The site on endoribonuclease L-PSP posed a mixed chemical problem: an antibody had to cover aromatic and aliphatic side chains on a helical stretch and a neighbouring loop, while also accommodating acidic side chains and exposed backbone groups. The effects reported here were predicted from modelled structures, and neither the structures nor the outcomes were verified by measurement.

Target sequence: MARPSYHVYPGYAAGLSEGFNYSQSVRVGDRIEASGQGGWDRETGKIPEDALEEINQAFSNLDVALKDAGGNGLSQVYRLNLYITDMATLLEPAGEAMRKWFPNHRPLLTAVGVASLALPGMRVEIEAVALDLEGDKANEG

Starting antibody Fv: VH: QVQLVQSGAEVKKPGASVKVSCKAFGYTFTDRDMHWVRQAPGQGLEWVGWINIKKGTARYAQKFQGRVTMTRDTSISTAYMELSRLRSDDTAVYYCARLSKPTVPSAMDYWGQGTMVTVSS VL: DIQMTQSPSSVSASVGDRVTIACQASQSIYSFLNWYQQRPGKAPQLLIYKASSLQSGVPSRFSGSGSGTDFTLTINSLQPEDFATYYCQQSLQLPSTFGGGTKLEIK

Structure prediction before any mutation:
Amino acid sequence: MARPSYHVYPGYAAGLSEGFNYSQSVRVGDRIEASGQGGWDRETGKIPEDALEEINQAFSNLDVALKDAGGNGLSQVYRLNLYITDMATLLEPAGEAMRKWFPNHRPLLTAVGVASLALPGMRVEIEAVALDLEGDKANEG
Amino acid sequence: QVQLVQSGAEVKKPGASVKVSCKAFGYTFTDRDMHWVRQAPGQGLEWVGWINIKKGTARYAQKFQGRVTMTRDTSISTAYMELSRLRSDDTAVYYCARLSKPTVPSAMDYWGQGTMVTVSS
Amino acid sequence: DIQMTQSPSSVSASVGDRVTIACQASQSIYSFLNWYQQRPGKAPQLLIYKASSLQSGVPSRFSGSGSGTDFTLTINSLQPEDFATYYCQQSLQLPSTFGGGTKLEIK
């Protein structure tokens, strides 16, 4: 049984991980899982005022979290969970972002409306599961 | 021993610019970002902005946007704040302060001694 | 932006007194709150970080408490060197914001 390895990518999120005692991603064998990523600026924590920019930033942060665990990022994602504060206004921009960030495959998607998210100004949070078979090749040891 | 040493006091006329320096000692300069904070005479602390020392990117408080520029020279471990189009209400002590951890969020654990900038006609 | 409200704006106290200073955030900042002491004519110095952790070298008569939106700095058994101005500051997000300050004066 592969033991989990936990990862925290640098920047603002490392401060959140330390402050809330959690990790940004975990690797278990070939599987990589990311904690929910919001649209925070990776240096400042600021949430973009534009909703599509926030969604794109969240996917960008998710890509970083998966790569930090030794993967190739969003291209390896097979399942997404989206948590959004206003389904009526945010689902269509989220669909646009799905086309941008997943041009070569169509991962599973669950989108759930929530009352609030953890940081001031957050409207979206995305968690993901990825499978990285190429990482085993690179980590032969 | 960590220390931040700022440039000396400046007297300027309205409309001029000032550039304050902050030289870092006792730590790897690129490992910590830096804030700039000012304090008008008899007033509280006011955040002016922040700079990522490694990347050189900066963010400013809205009231200073367009008038302030924060830079650094990593070869001499020195951060700079330049404030242009000075007004009398820019009269203040300007402080540099480093982050206690590499990332925001964190505290400002070491402060420079302050640089008095006086703007008078 | 997250607003920080500090009270009282000033307090008079005697050596040996216990003093509390309050700080309120306009929205939850969890425990991302710091306290600074500024003696007259000097730069601010970090006193407490993450709401309740004492910075190295800070006397144990200082303590911080709170989370979410409401925070307190307590000084037990005031000493002559404690007469200064105290600022809270949220560090959760930029722009970083300070409370208005509390001036602690000798009675």

Residues were numbered sequentially along each chain, not by an antibody convention. Initially, heavy-chain CDR-H2 faced the target loop bearing D41, E43 and T44, and CDR-H3 lay against target G11, Y12 and G15. Heavy-chain K101 and light-chain K50 both paired with target E18, while light-chain CDR-L1 and CDR-L3 covered target F20 and A118 to P120. Each round introduced substitutions into the template, the best design up to that point.

In round 1, heavy-chain K54S+V104I with light-chain Q93L was expected to leave binding unchanged. Heavy-chain position 54 stayed clear of stable contact, and I104 added target T44 to the packing on Y12. Light-chain L93 still touched target P120 but could not reproduce the glutamine's hydrogen bonds to the G45 and P120 backbone. The salt bridge from heavy-chain R59 to target D41 and some light-chain packing also disappeared, so gains and losses may have cancelled. The template was kept.

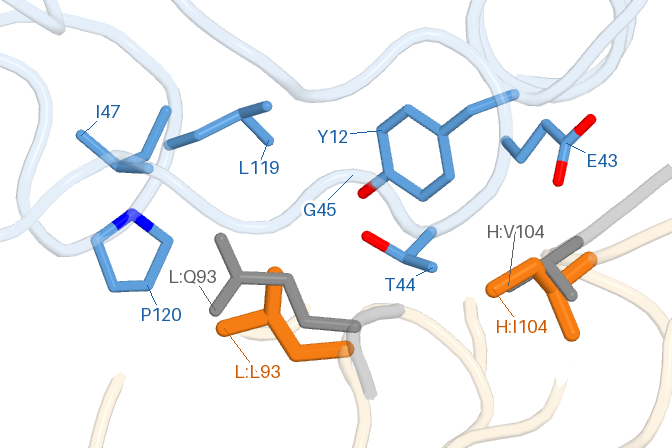
Light-chain Q93L and heavy-chain V104I near target Y12, T44, G45 and P120, with old side chains in gray, new ones in orange and target residues in blue. Here and below, any dashes link polar atoms that lie close in one sampled model; the description keeps to bonds found in a majority of the models.

In round 2, the computation placed heavy-chain T57E+P105Y far below the template. Heavy-chain T57 had hydrogen-bonded to target E43, and P105 had rested on target Y12 and G15. The variant could not be positioned reliably. Repulsion between the new glutamate and E43 was a plausible cause, although it could not be separated from the tyrosine's effect.

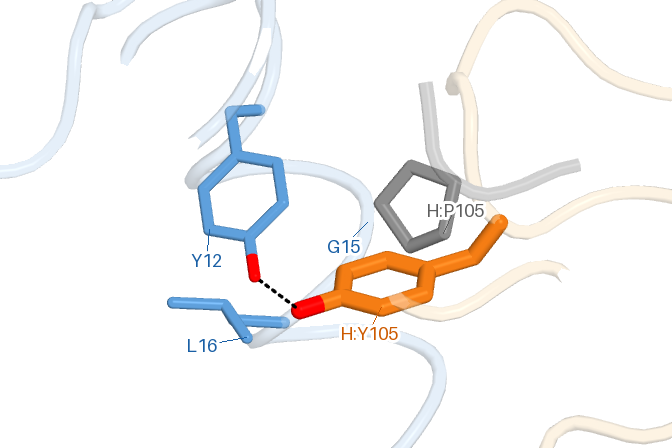
Heavy-chain P105Y with target Y12, G15 and L16.

With light-chain S28N+L94I introduced in round 3, predicted affinity held steady, and the template stayed. Either residue at light-chain position 28 only grazed target P120, and isoleucine replaced leucine against target T44, as suited a conservative exchange. Light-chain Q93 lost its hydrogen bond to target G45 at no evident cost.

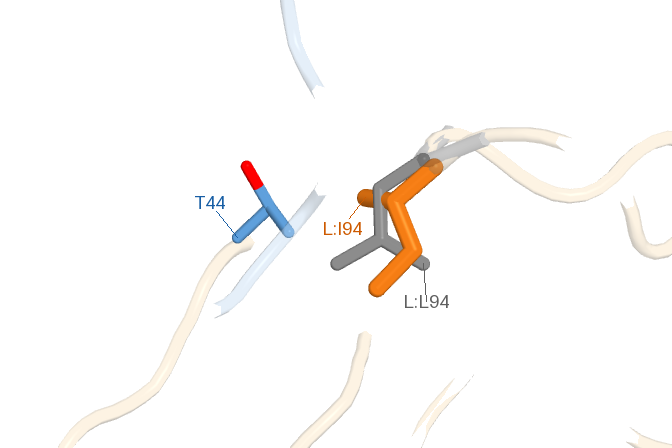
Light-chain L94I beside target T44.

Judged against the template, heavy-chain N52L with light-chain Y30F+L94F conferred greatly diminished predicted binding in round 4. No dependable binding mode emerged. Leucine lacked the amide with which heavy-chain N52 had hydrogen-bonded to target E43, and phenylalanine lacked the hydroxyl of light-chain Y30, which had bonded to the target A118 backbone. Either loss, or added bulk where light-chain L94 had met target T44, could have contributed.

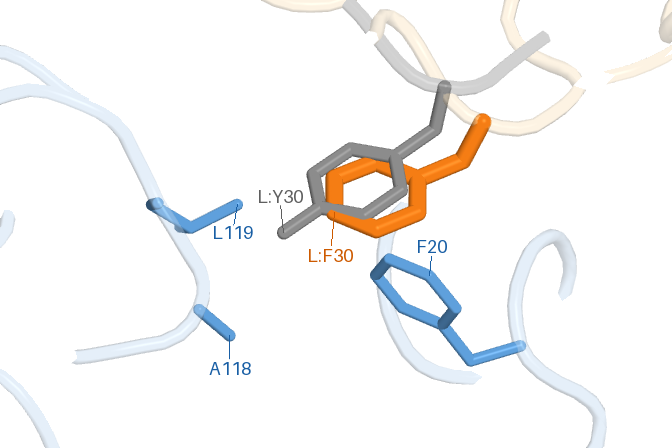
Light-chain Y30F with target F20, A118 and L119.

Round 5 combined heavy-chain W50N+V104F with light-chain Y30L, giving a predicted poorer binder than the template. Heavy-chain W50 had covered target E43 and T44, V104 had touched target Y12, and light-chain Y30 had lain against target F20 and A118. Removing two aromatic rings from these contacts may have cost packing, but the variant's placement was uncertain and no single cause could be assigned.

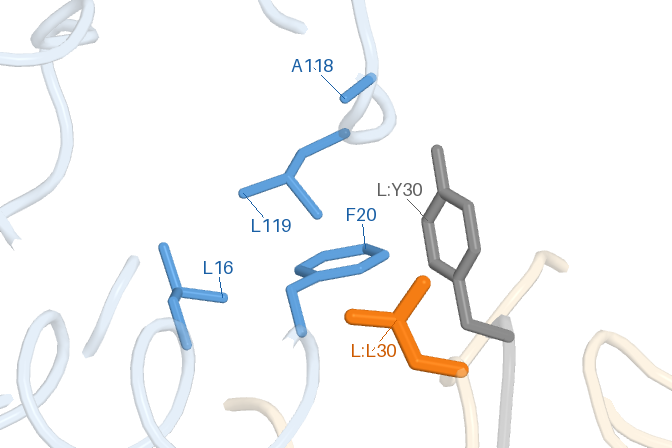
Light-chain Y30L near target L16, F20 and A118.

For the binder carrying heavy-chain N52Y+V104F in round 6, modelled association was on par with the template, which was retained. Heavy-chain Y52 packed against target E43 without the asparagine's hydrogen bond, and F104 maintained the contact with target Y12. Both positions apparently had room for a ring, making V104F a less likely explanation for round 5.

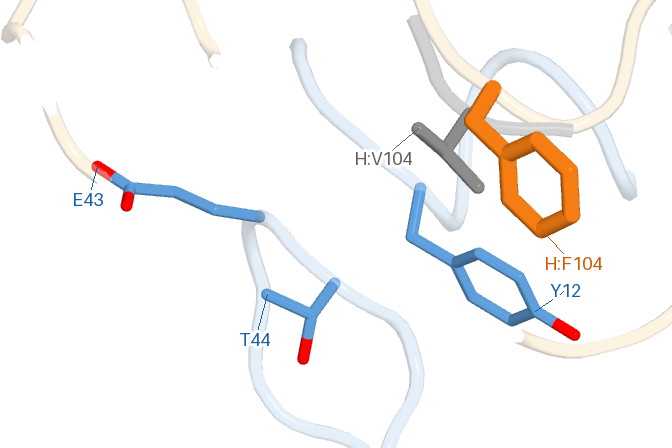
Heavy-chain V104F with target Y12, E43 and T44.

In round 7, heavy-chain K101H+V104H with light-chain Q93Y was expected to weaken binding severely. Histidine, mostly uncharged at neutral pH, would poorly replace heavy-chain K101 in its salt bridge to target E18. The other substitutions altered residues that had contacted target Y12, G45 and P120. Without a reliable model of the complex, the charge explanation remained an inference.

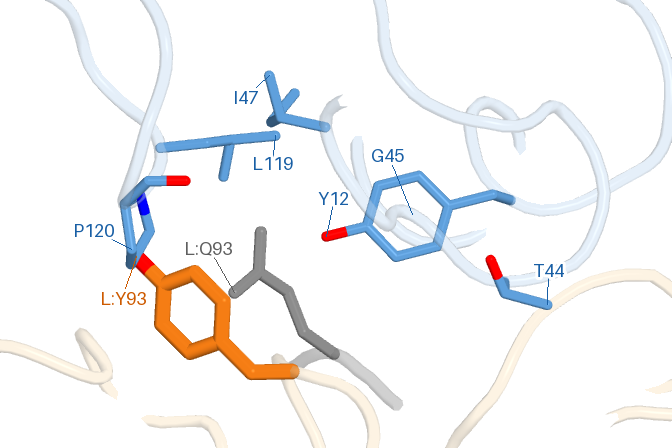
Light-chain Q93Y, overlaid on the template's pose, near target T44, G45 and P120.

In round 8, the computation placed heavy-chain W50N+R59Y+P105F level with the template, and it was not adopted. Heavy-chain N50 gave up the tryptophan's packing, Y59 kept target T44 but lost the bridge to D41, and N52 no longer bonded to target E43. Meanwhile, heavy-chain F105 reached target L16 in addition to Y12 and G15. Broader nonpolar contact with the helix may have offset the losses at the acidic loop.

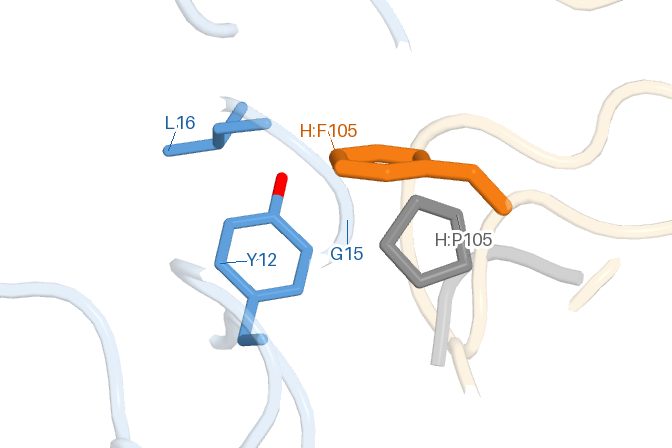
Heavy-chain P105F with target Y12, G15 and L16.

With heavy-chain V104L and light-chain L94F introduced in round 9, computed affinity stayed about the same, as did the choice of template. Heavy-chain L104 merely brushed target Y12 and nearby residues, whereas valine had packed on Y12. Light-chain F94 preserved the contact with target T44, and light-chain I2 gained one with P120. This tolerance suggested that L94F alone had not caused the decline in round 4.

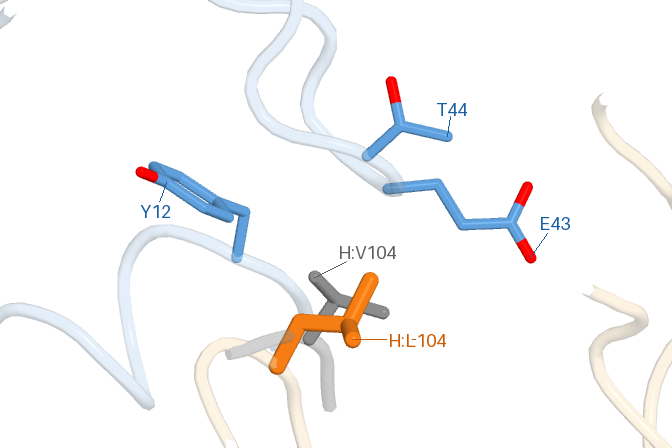
Heavy-chain V104L near target Y12, E43 and T44.

Judged against the template, heavy-chain T103V conferred improved predicted binding in round 10 and was carried forward. Exchanging a hydroxyl for a methyl shifted the packing from target G11 to A14 and G15, small residues that plausibly allowed a nonpolar group to approach the helix. The gain came although heavy-chain R59 left target D41 and lay near the like-charged K46, and light-chain Q93 lost its bond to target G45.

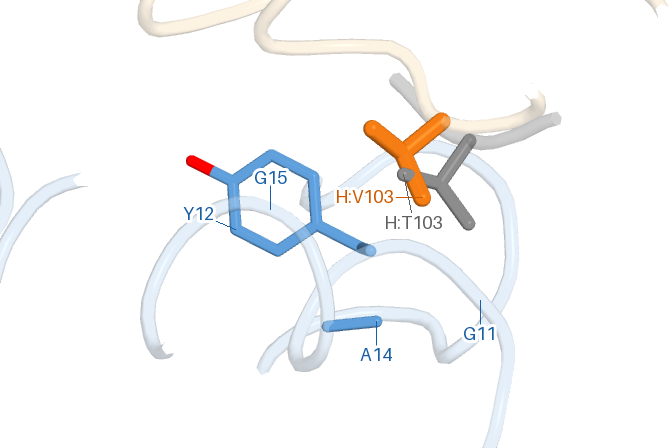
Heavy-chain T103V with target G11, Y12, A14 and G15.

Round 11 combined heavy-chain N52F with light-chain S53T+Q93S, giving a binder predicted to be much poorer than the template. Heavy-chain N52 had only skimmed target E43 in this template, and light-chain S53 had no persistent contact. Light-chain Q93, however, had both packed against target P120 and bonded to its backbone. Serine may have been too short to do so, but no trustworthy pose was available to confirm this.

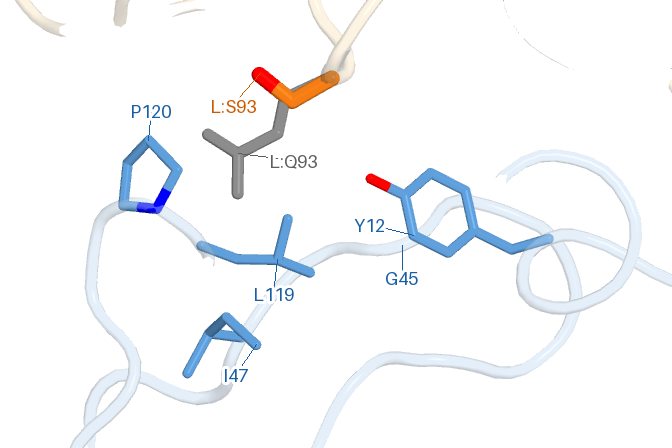
Light-chain Q93S, overlaid on the template's pose, near target G45, L119 and P120.

For the binder carrying light-chain S53T+Q93F in round 12, modelled association was strongly disfavored relative to the template, and its geometry was unresolved. Phenylalanine could not hydrogen-bond to target P120, but neither could the leucine tolerated in round 1, so ring shape was a more plausible difficulty. S53T, shared with round 11, could not be excluded.

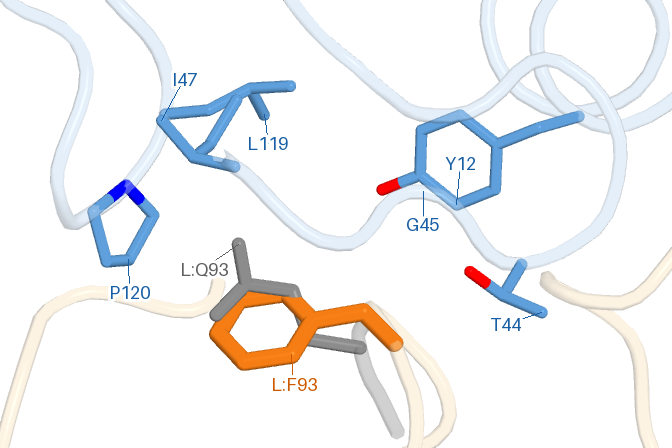
Light-chain Q93F among target Y12, G45, I47 and P120.

In round 13, heavy-chain V103T+V104T+P105L was expected to improve binding greatly, and the variant became the template. The restored heavy-chain T103 hydrogen-bonded to the target G11 backbone and touched G15, while T104 traded packing on target Y12 for a bond to the T44 backbone. Heavy-chain L105 extended the proline's contacts to target L16, as phenylalanine had. Heavy-chain R59 regained target D41, although light-chain L92 lost target L119 and Q93 its bond to P120. Because position 103 simply reverted, the advance over the starting design lay with V104T+P105L, whose separate shares were unknown.

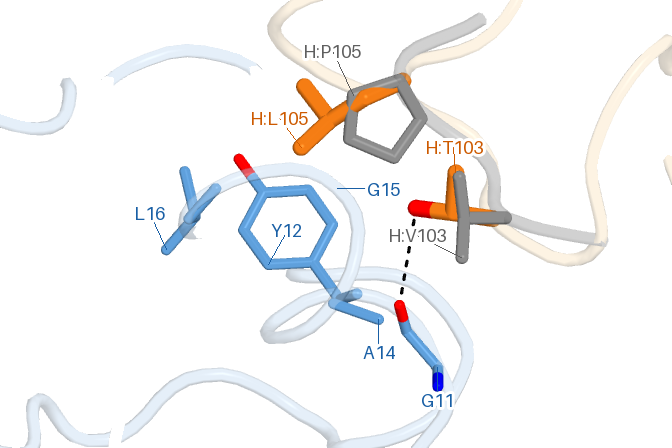
Heavy-chain P105L and V103T with target G11, Y12, G15 and L16.

In round 14, the computation placed light-chain K50R+Q93M above the template, and both substitutions were kept. Light-chain R50 retained the salt bridge to target E18 and added packing against it, plausibly through its broader guanidinium group. Light-chain M93 lay on target P120, where the glutamine had ceased to hydrogen-bond, so a flexible nonpolar chain may have been a better match.

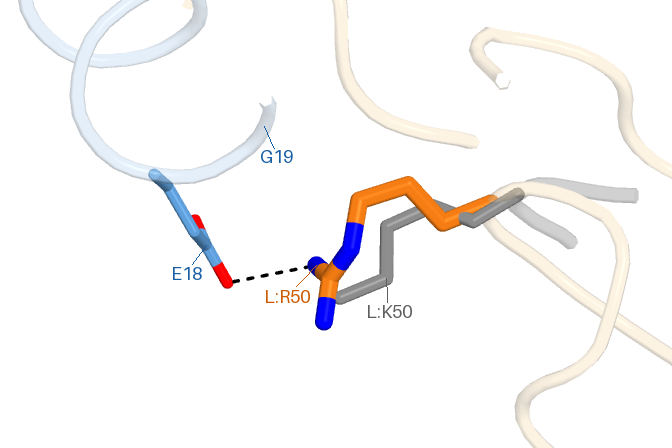
Light-chain K50R beside target E18 and G19.

With heavy-chain N52D introduced in round 15, predicted affinity fell, and the template was unchanged. The asparagine's hydrogen bond to target E43 gave way to a close approach between two carboxylates. Since the substitution stood alone and scarcely altered size, charge repulsion and the missing donor were the probable causes.

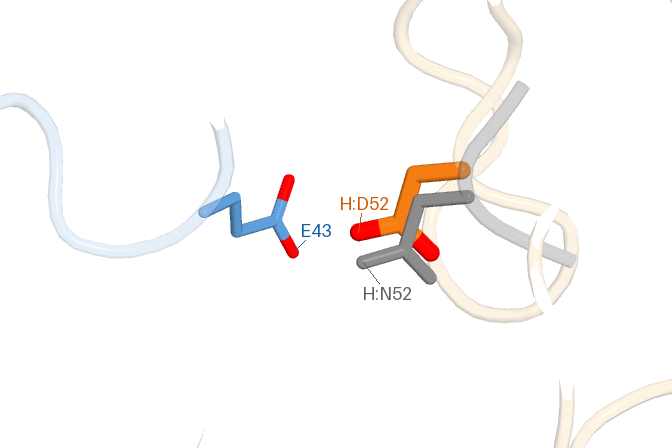
Heavy-chain N52D beside target E43.

Judged against the template, heavy-chain P102W with light-chain Q27L conferred diminished predicted binding in round 16 and was dropped. Heavy-chain P102 had hardly reached target G11, whereas tryptophan packed against target P10. Light-chain position 27 contacted target P120 with either side chain. These contacts did not explain the decline, though proline may have helped to hold CDR-H3 in shape.

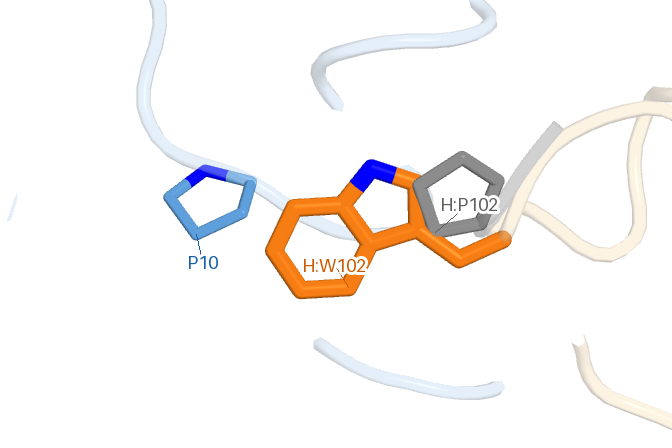
Heavy-chain P102W beside target P10.

Round 17 combined heavy-chain K55H+R59H with light-chain Q27L, giving a predicted better binder that replaced the template. Heavy-chain H55 only grazed target E43, and H59 moved from the arginine's contacts with target D41 and T44 to pack against K46, so both salt bridges were lost. Light-chain L27 remained on target P120. A largely neutral histidine may have suited the neighbourhood of K46, and exposed salt bridges often contribute little, but the contacts did not clearly account for the gain.

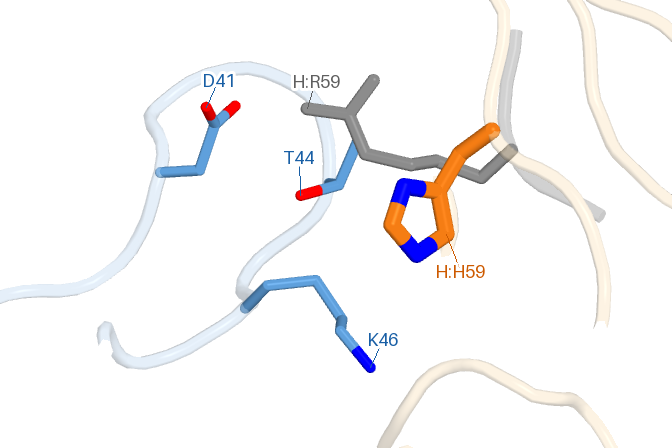
Heavy-chain R59H with target D41, T44 and K46.

The best design overall carried heavy-chain K55H+R59H+V104T+P105L and light-chain Q27L+K50R+Q93M. It was predicted to bind far better than the starting design, with a confidently modelled interface.

Final sequence: VH: QVQLVQSGAEVKKPGASVKVSCKAFGYTFTDRDMHWVRQAPGQGLEWVGWINIKHGTAHYAQKFQGRVTMTRDTSISTAYMELSRLRSDDTAVYYCARLSKPTTLSAMDYWGQGTMVTVSS VL: DIQMTQSPSSVSASVGDRVTIACQASLSIYSFLNWYQQRPGKAPQLLIYRASSLQSGVPSRFSGSGSGTDFTLTINSLQPEDFATYYCQQSLMLPSTFGGGTKLEIK

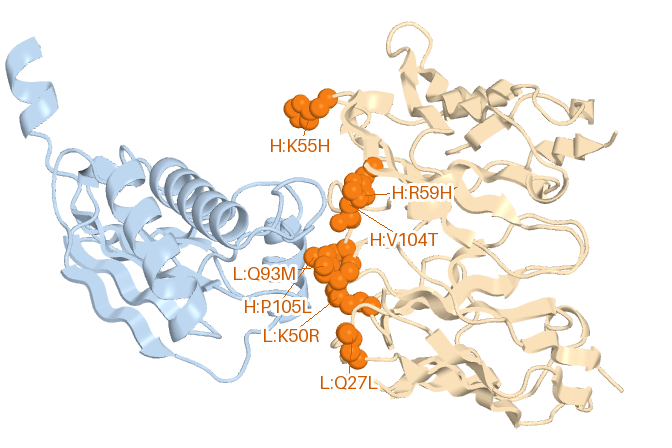
The final complex, with the target in pale blue, the binder in pale orange and side chains differing from the start as orange spheres.

Taken together, the predictions favored nonpolar coverage of the target helix with polar groups alongside. Leucine at heavy-chain 105 spanned target Y12, G15 and L16, accompanied by threonines at heavy-chain 103 and 104, of which only T103 kept its backbone hydrogen bond in the final model. Target E18 was best served by cations at heavy-chain 101 and light-chain 50. Aromatic light-chain Y30 and F32 covered target F20, and leucine or methionine at light-chain 27, 92 and 93 surrounded target P120. At the acidic loop, the preferred arrangement used neutral donors, heavy-chain N52 and T57, for target E43, with heavy-chain W50 and light-chain L94 against target T44 and heavy-chain H59 against target K46. Salt bridges to this loop appeared dispensable.

The predictions argued most directly against an acidic side chain near target E43. With less certainty, because these substitutions came in combinations, they also disfavored replacing heavy-chain K101, heavy-chain P102 or light-chain Y30, and placing serine or an aromatic ring at light-chain 93.